The surface covered by the binder was mostly loop, with a short stretch of strand and part of a helix, and it mixed aromatic and aliphatic side chains with lysines and glutamates. It belonged to an Activator of Hsp90 ATPase homologue 1/2-like C-terminal domain-containing protein from Bacteroidota.

Target sequence: MYQSNSRTLPLNPKTKKSNVFKTPIIMSDNKQFDHSKFTVKSIVDTKIPDVYELWTTPAGLEKWFLRKAEFVKPDGTFRKSNEHIEEGDTYRWLWHGYPDKVVEHGKILKLNGKNELKFTFGKAGTVTVKIGIEENTTIITLTQEDIPPVEESVINYHVECKTGWTFYLANLNSFVQGGVDLRNKNQKLNLE

Starting minibinder, 63 residues: MSEQLMQRFEAAMEAGPAAMDFFMKEVARPGVDEDDPDEVEFAEAMKRRDYDAMMRIVERQMQ

Predicted complex (target, then binder):
Amino acid sequence: MYQSNSRTLPLNPKTKKSNVFKTPIIMSDNKQFDHSKFTVKSIVDTKIPDVYELWTTPAGLEKWFLRKAEFVKPDGTFRKSNEHIEEGDTYRWLWHGYPDKVVEHGKILKLNGKNELKFTFGKAGTVTVKIGIEENTTIITLTQEDIPPVEESVINYHVECKTGWTFYLANLNSFVQGGVDLRNKNQKLNLE
Amino acid sequence: MSEQLMQRFEAAMEAGPAAMDFFMKEVARPGVDEDDPDEVEFAEAMKRRDYDAMMRIVERQMQ
């Protein structure tokens, strides 16, 4: 519920409103809510190289995630639509359902050419994507971290980004299975 | 119109969809001053998702 910025977290088990105290074990076992990061895991039912390409080309990103995925090389030239992005590229992203004035900027920090990439996500921290196999199934593990520790950033970046990534990863899996595109493309709709 | 409200809107425009969605839900909606015609106009543009109108309202305040 409420918590001191420099103190303990409150909410509670034994009590909350109902019980006015907490025990050390409950606080330790109730993983304290880490506002600075989150992880989302999702099935993406295709081969790792296909998923990697969908994440690492402008055209790939536009199929499931972005309306426009512009990437600029360190030398100032644009990545071609089917060209793989590289470490040091900067990006400008536009979104379906939003006008061109709503924009995300960032930078590709690291990628390994096969199953991992890391990028800044505007002012919302950094995102690491790892693509692997679990139980013969392709799994994306997405971690966003370094979310700024101020109240507004915790609410808008932790909550909203986790919600958004969960949706987009589901859309990615729909796309790779030949399903419908779930993205809202009408910026006049308020889906709240 | 509150200067803080205008600055937060402009910041959200530059911070992408997550920040804009938060602004629309949590910052602007509960804080509309119904006695301020500019804030009423801003809220009506927001209901329509008319970003151009919202930005024009903010811009005329900063002039």

All structures and effects on binding were computed, not measured, and reflect how a structure prediction model judged the interface. Each design was made from, and compared with, the best binder so far, called the parent.

The first design carried D21->R in helix 2. The starting binder had no reliable placement on the target, so the aspartate's partners were unknown. The charge reversal was predicted to weaken binding. The variant could not be placed either, leaving no contacts to explain the loss.

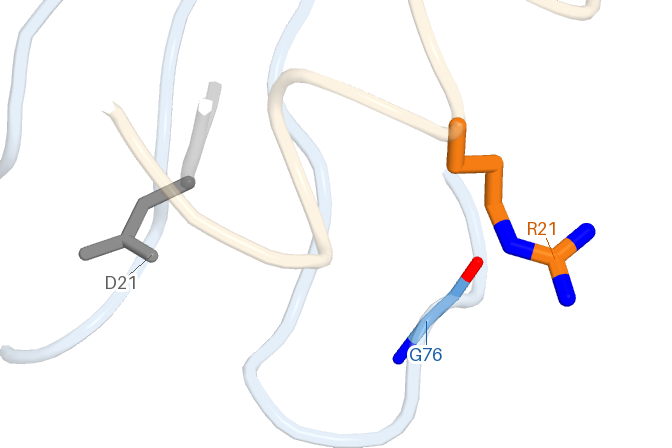
D21->R near target G76, with the old binder overlaid on the new pose (old side chain gray, new orange, target residues blue). Dashes in these pictures mark polar contacts in a single prediction; the text follows the consensus of the predictions, so the two can differ.

P17->S/K25->G/R48->E changed two residues in helix 2 and one in helix 3, none with known partners. The calculation disfavored the combination. Its position remained uncertain, and the loss could not be traced to any one substitution.

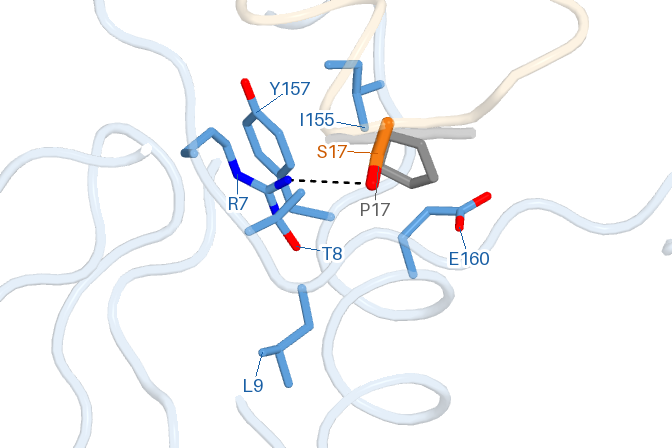
P17->S with target R7, T8, L9, I155, Y157 and E160, the old binder overlaid on the new pose.

A18->D put a carboxylate in place of a helix 2 methyl group whose surroundings were likewise undefined. The result was a predicted loss. No dependable binding mode emerged to suggest why, and the starting binder remained the parent.

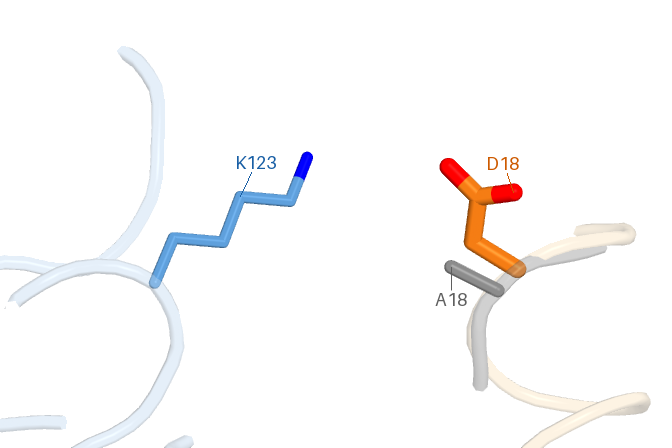
A18->D near target K123, the old binder overlaid on the new pose.

A15->N/F22->M/Y51->F altered helices 1, 2 and 4, again at residues without assignable contacts. This design was predicted to bind more tightly and became the parent. The binder now had a defined position, with N15 against target K123, M22 against target I155 and F51 against target P99. A flexible methionine and a ring without its hydroxyl plausibly suited the nonpolar isoleucine and proline, although the credit belonged to the set.

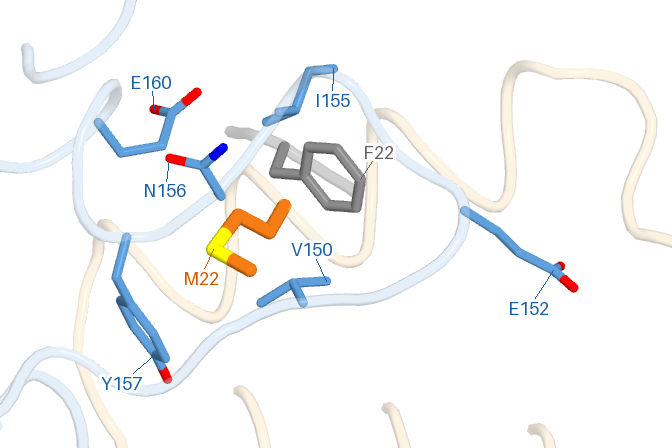
F22->M with target V150, E152, I155, N156, Y157 and E160.

Next came A19->V/K25->R/R49->S. In the parent, A19 had no consistent partner and K25 formed a salt bridge with target E192. The loop residue R49 lay along target Q187 to N190 and hydrogen-bonded to the backbone of target G97 and Q187. A large predicted loss followed, and the binder could no longer be placed reliably. Serine was probably too short to replace arginine's bonds, though the other substitutions may have contributed.

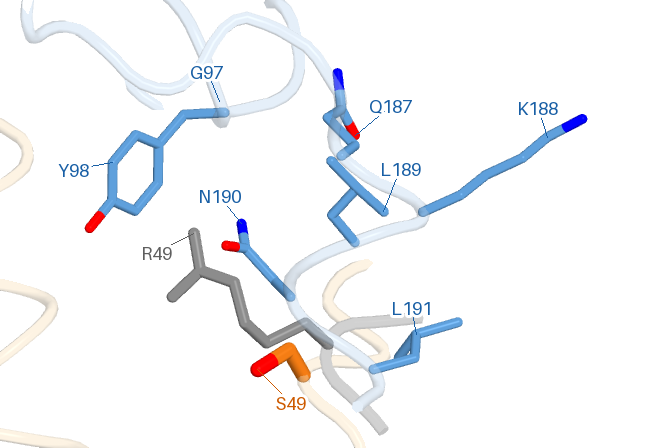
R49->S with target G97, Y98 and Q187 to L191.

P30->D/R56->A replaced residues in helices 2 and 4 that made no lasting contact with the target. The calculation strongly favored the pair, and both were carried forward. Neither new residue engaged the target, although binder P17 now rested on target V102. Direct contacts did not explain so large a gain; removing a helical proline or lowering the net charge may have acted indirectly.

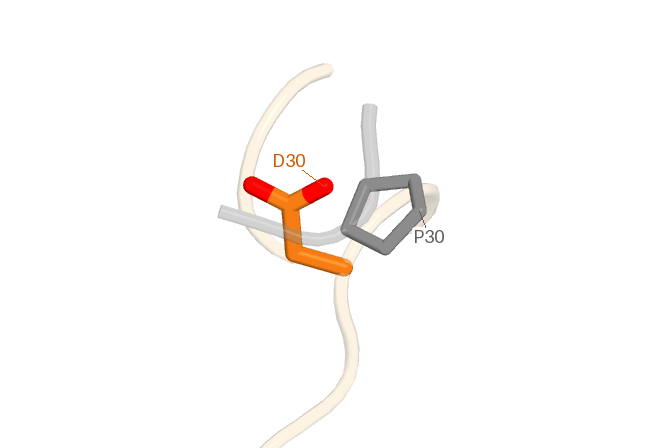
P30->D, with no target residue near enough to be drawn.

M13->R/E26->Q involved a helix 1 methionine that lay against target K101 and shared a backbone hydrogen bond with target V103, and a helix 2 glutamate that grazed target V154. The design was predicted to bind far more weakly, and its placement became uncertain. An arginine beside the target's lysine may have been repelled, but its effect was not separated from the glutamine's.

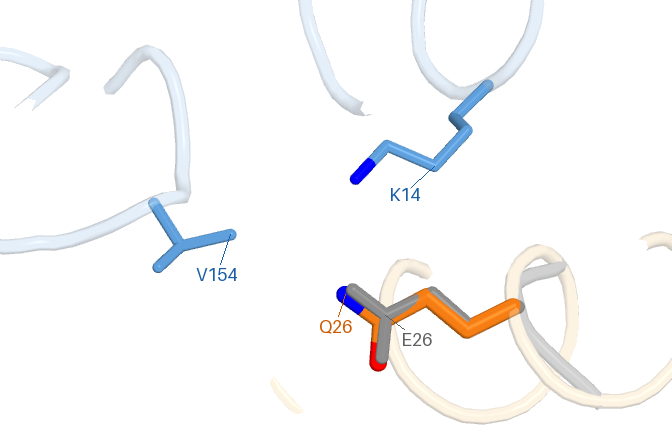
E26->Q with target K14 and V154, the variant overlaid on the parent's pose.

N15->A/M22->F restored two starting residues. In the parent, N15 hydrogen-bonded to target K123, and M22 leaned on target I155. The reversion was predicted to weaken binding greatly. A15 only brushed target V103, E104 and Y157, F22 met target V154 and I155, and binder E14 lost its hydrogen bond to target H105. The polar amide, the pliable methionine or both therefore seemed to matter, even with F51 present.

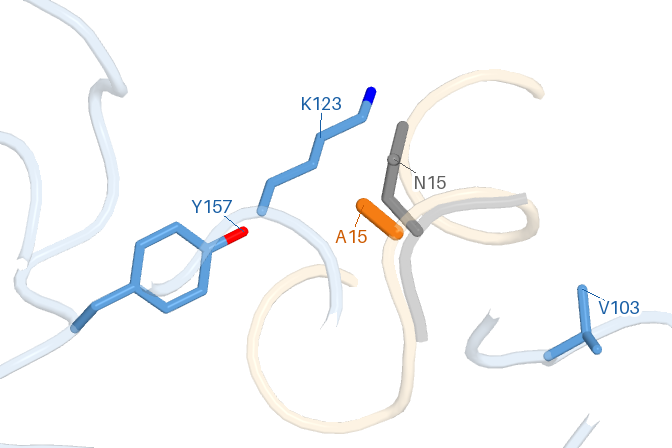
N15->A with target V103, K123 and Y157.

G16->I added a branched side chain to the loop between helices 1 and 2, where glycine made a main-chain hydrogen bond with the backbone of target V103. The calculation strongly disfavored it. No trustworthy pose remained, perhaps because so close an approach needed glycine's small size or its unusual backbone angles.

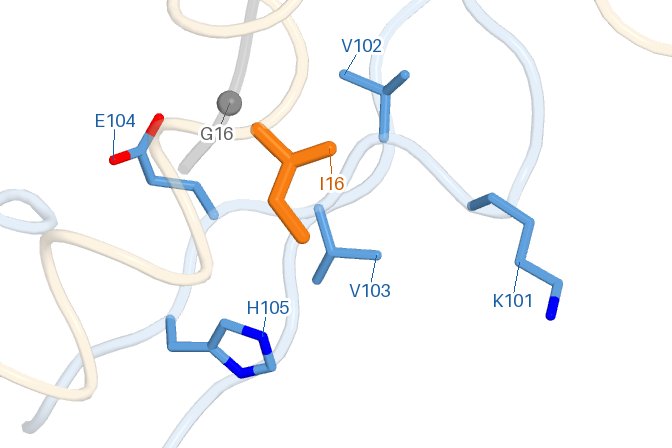
G16->I with target K101 to H105, the variant overlaid on the parent's pose.

D21->N/K25->R/R49->E changed three charged residues. D21 hydrogen-bonded to target Y98 and sat near the like charge of target E192, which paired with binder K25. R49 bonded to the target backbone at G97, Q187 and L189. The predicted loss was large. N21 bonded to target Y98 and N190, R25 paired with target E160, and E49 held only target N190, while binder M20 left target V102. A likely cause was that glutamate could not donate hydrogen bonds to backbone carbonyls as arginine could, though this design did not isolate it.

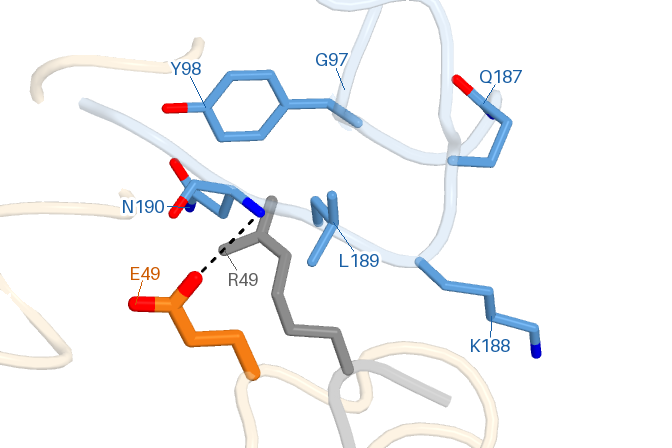
R49->E with target G97, Y98 and Q187 to N190.

A19->G/R49->D removed a methyl group that skimmed target I155, along with the arginine lying across target Q187 to N190. Binding was predicted to be much weaker. G19 had no stable partner, and D49 scarcely reached target N190. Binder K25 switched from target E192 to E160, which also lay close to binder D21, and the bond from binder E14 to target H105 disappeared. Both the lost arginine contacts and a helix loosened by glycine were plausible causes.

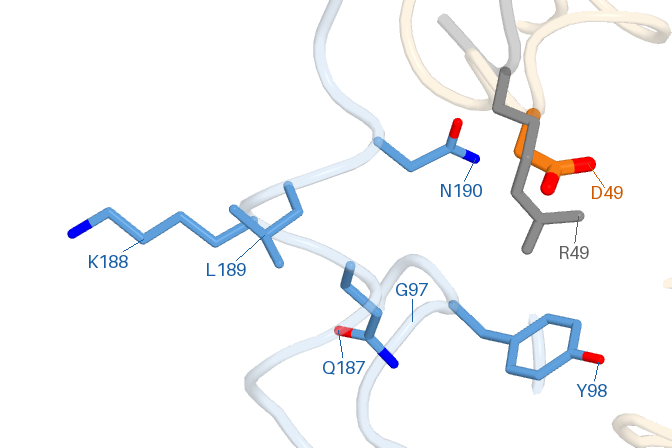
R49->D with target G97, Y98 and Q187 to N190.

R49->F changed only the arginine that bonded to the backbone of target G97, Q187 and L189. This was enough for a large predicted loss, and the binder had no well-defined position. The ring offered bulk without charge or hydrogen-bond donors, which suggested that size alone did not satisfy these target loops.

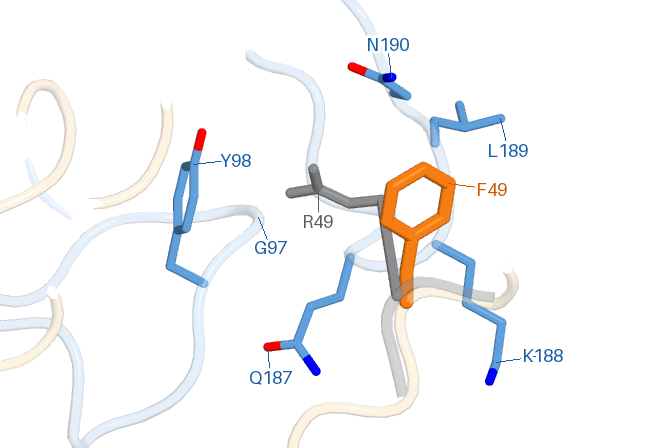
R49->F with target G97, Y98 and Q187 to N190, the variant overlaid on the parent's pose.

M13->F placed a ring where methionine touched target K101 and bonded through its backbone to target V103. The substitution was predicted to weaken binding sharply. F13 kept both contacts and added target V102, but binder M55 came away from target P99. The rigid ring may have displaced helix 4, although the contacts hardly accounted for the size of the loss.

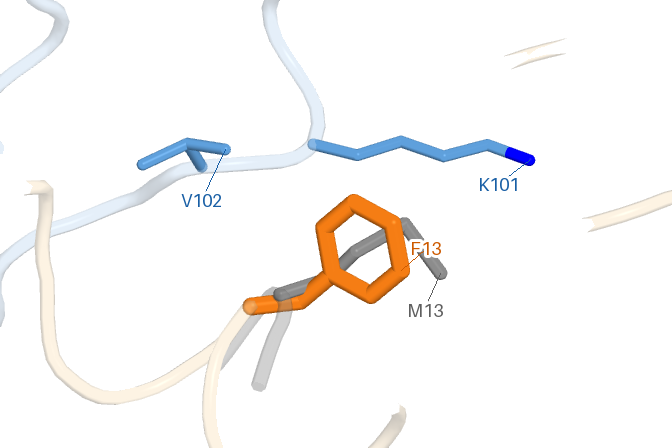
M13->F with target K101 and V102.

D21->N, this time alone, neutralized the aspartate that bonded to target Y98 beside target E192. It brought a predicted gain and was kept. N21 hydrogen-bonded to target Y98 and E160, and binder M22 spread onto target N156, Y157 and E160. In exchange, binder E14 and N15 lost their hydrogen bonds to target H105 and K123, and binder K25 no longer lay against target E192. The amide probably relieved repulsion while preserving the tyrosine bond, and its success pointed to the other two substitutions as the trouble in D21->N/K25->R/R49->E.

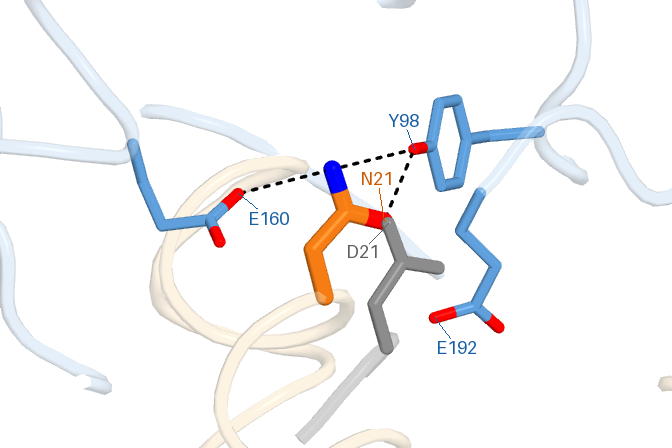
D21->N with target Y98, E160 and E192.

R49->K/E59->L exchanged the arginine, still bonded to the target backbone and now also against target Y98, and a helix 4 glutamate in marginal contact with target K101. The calculation heavily disfavored the pair and gave no reliable placement. Lysine kept the charge but may have been unable to bridge the loops as the broad guanidinium group did; a cost from the leucine could not be excluded.

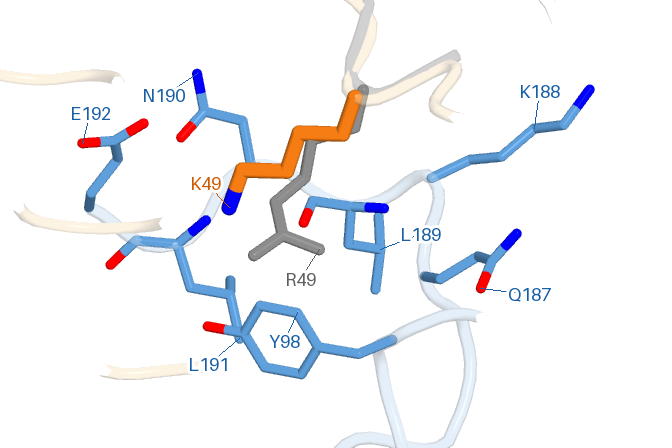
R49->K with target Y98 and Q187 to E192, the variant overlaid on the parent's pose.

The best design overall carried A15->N/D21->N/F22->M/P30->D/Y51->F/R56->A. Its interface was modelled with confidence, and it was predicted to bind far more tightly than the starting binder.

Final sequence: MSEQLMQRFEAAMENGPAAMNMFMKEVARDGVDEDDPDEVEFAEAMKRRDFDAMMAIVERQMQ

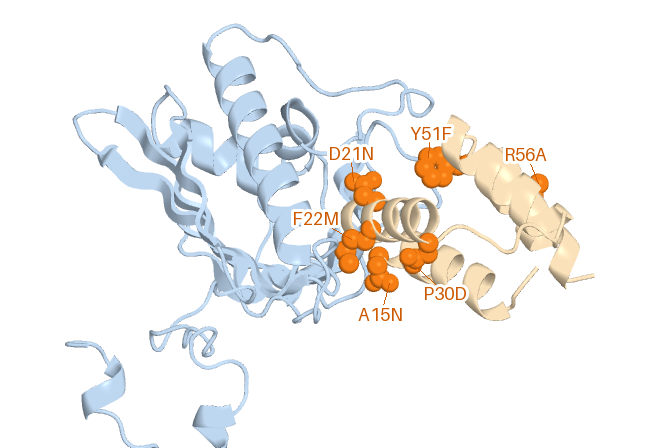
The final complex, with the target pale blue, the binder pale orange and the side chains that differ from the start as orange spheres.

The predictions favored a binder that recognized the target's backbone at two sites. Arginine at binder position 49 reached target G97, Q187 and L189, while the main chain of binder M13 and G16 paired with target V103. Nonpolar binder residues supplied the packing: P17 and M20 on target Y98 and V102, F51 on target Y98 and P99, and a flexible M22 around target I155 and Y157. Near the acidic target E160 and E192, a neutral amide was preferred to aspartate at binder position 21, with binder K25 supplying a salt bridge. Binder N15, M22 and F51 were favored as a group, as were D30 and A56 away from the interface.

The changes to avoid, by the same predictions, were a bulky residue at binder position 16, a phenyl ring at 13, the joint return of alanine and phenylalanine to 15 and 22, and removal of the arginine at 49. Every design lacking that arginine was strongly disfavored, although only the phenylalanine replacement was tested alone.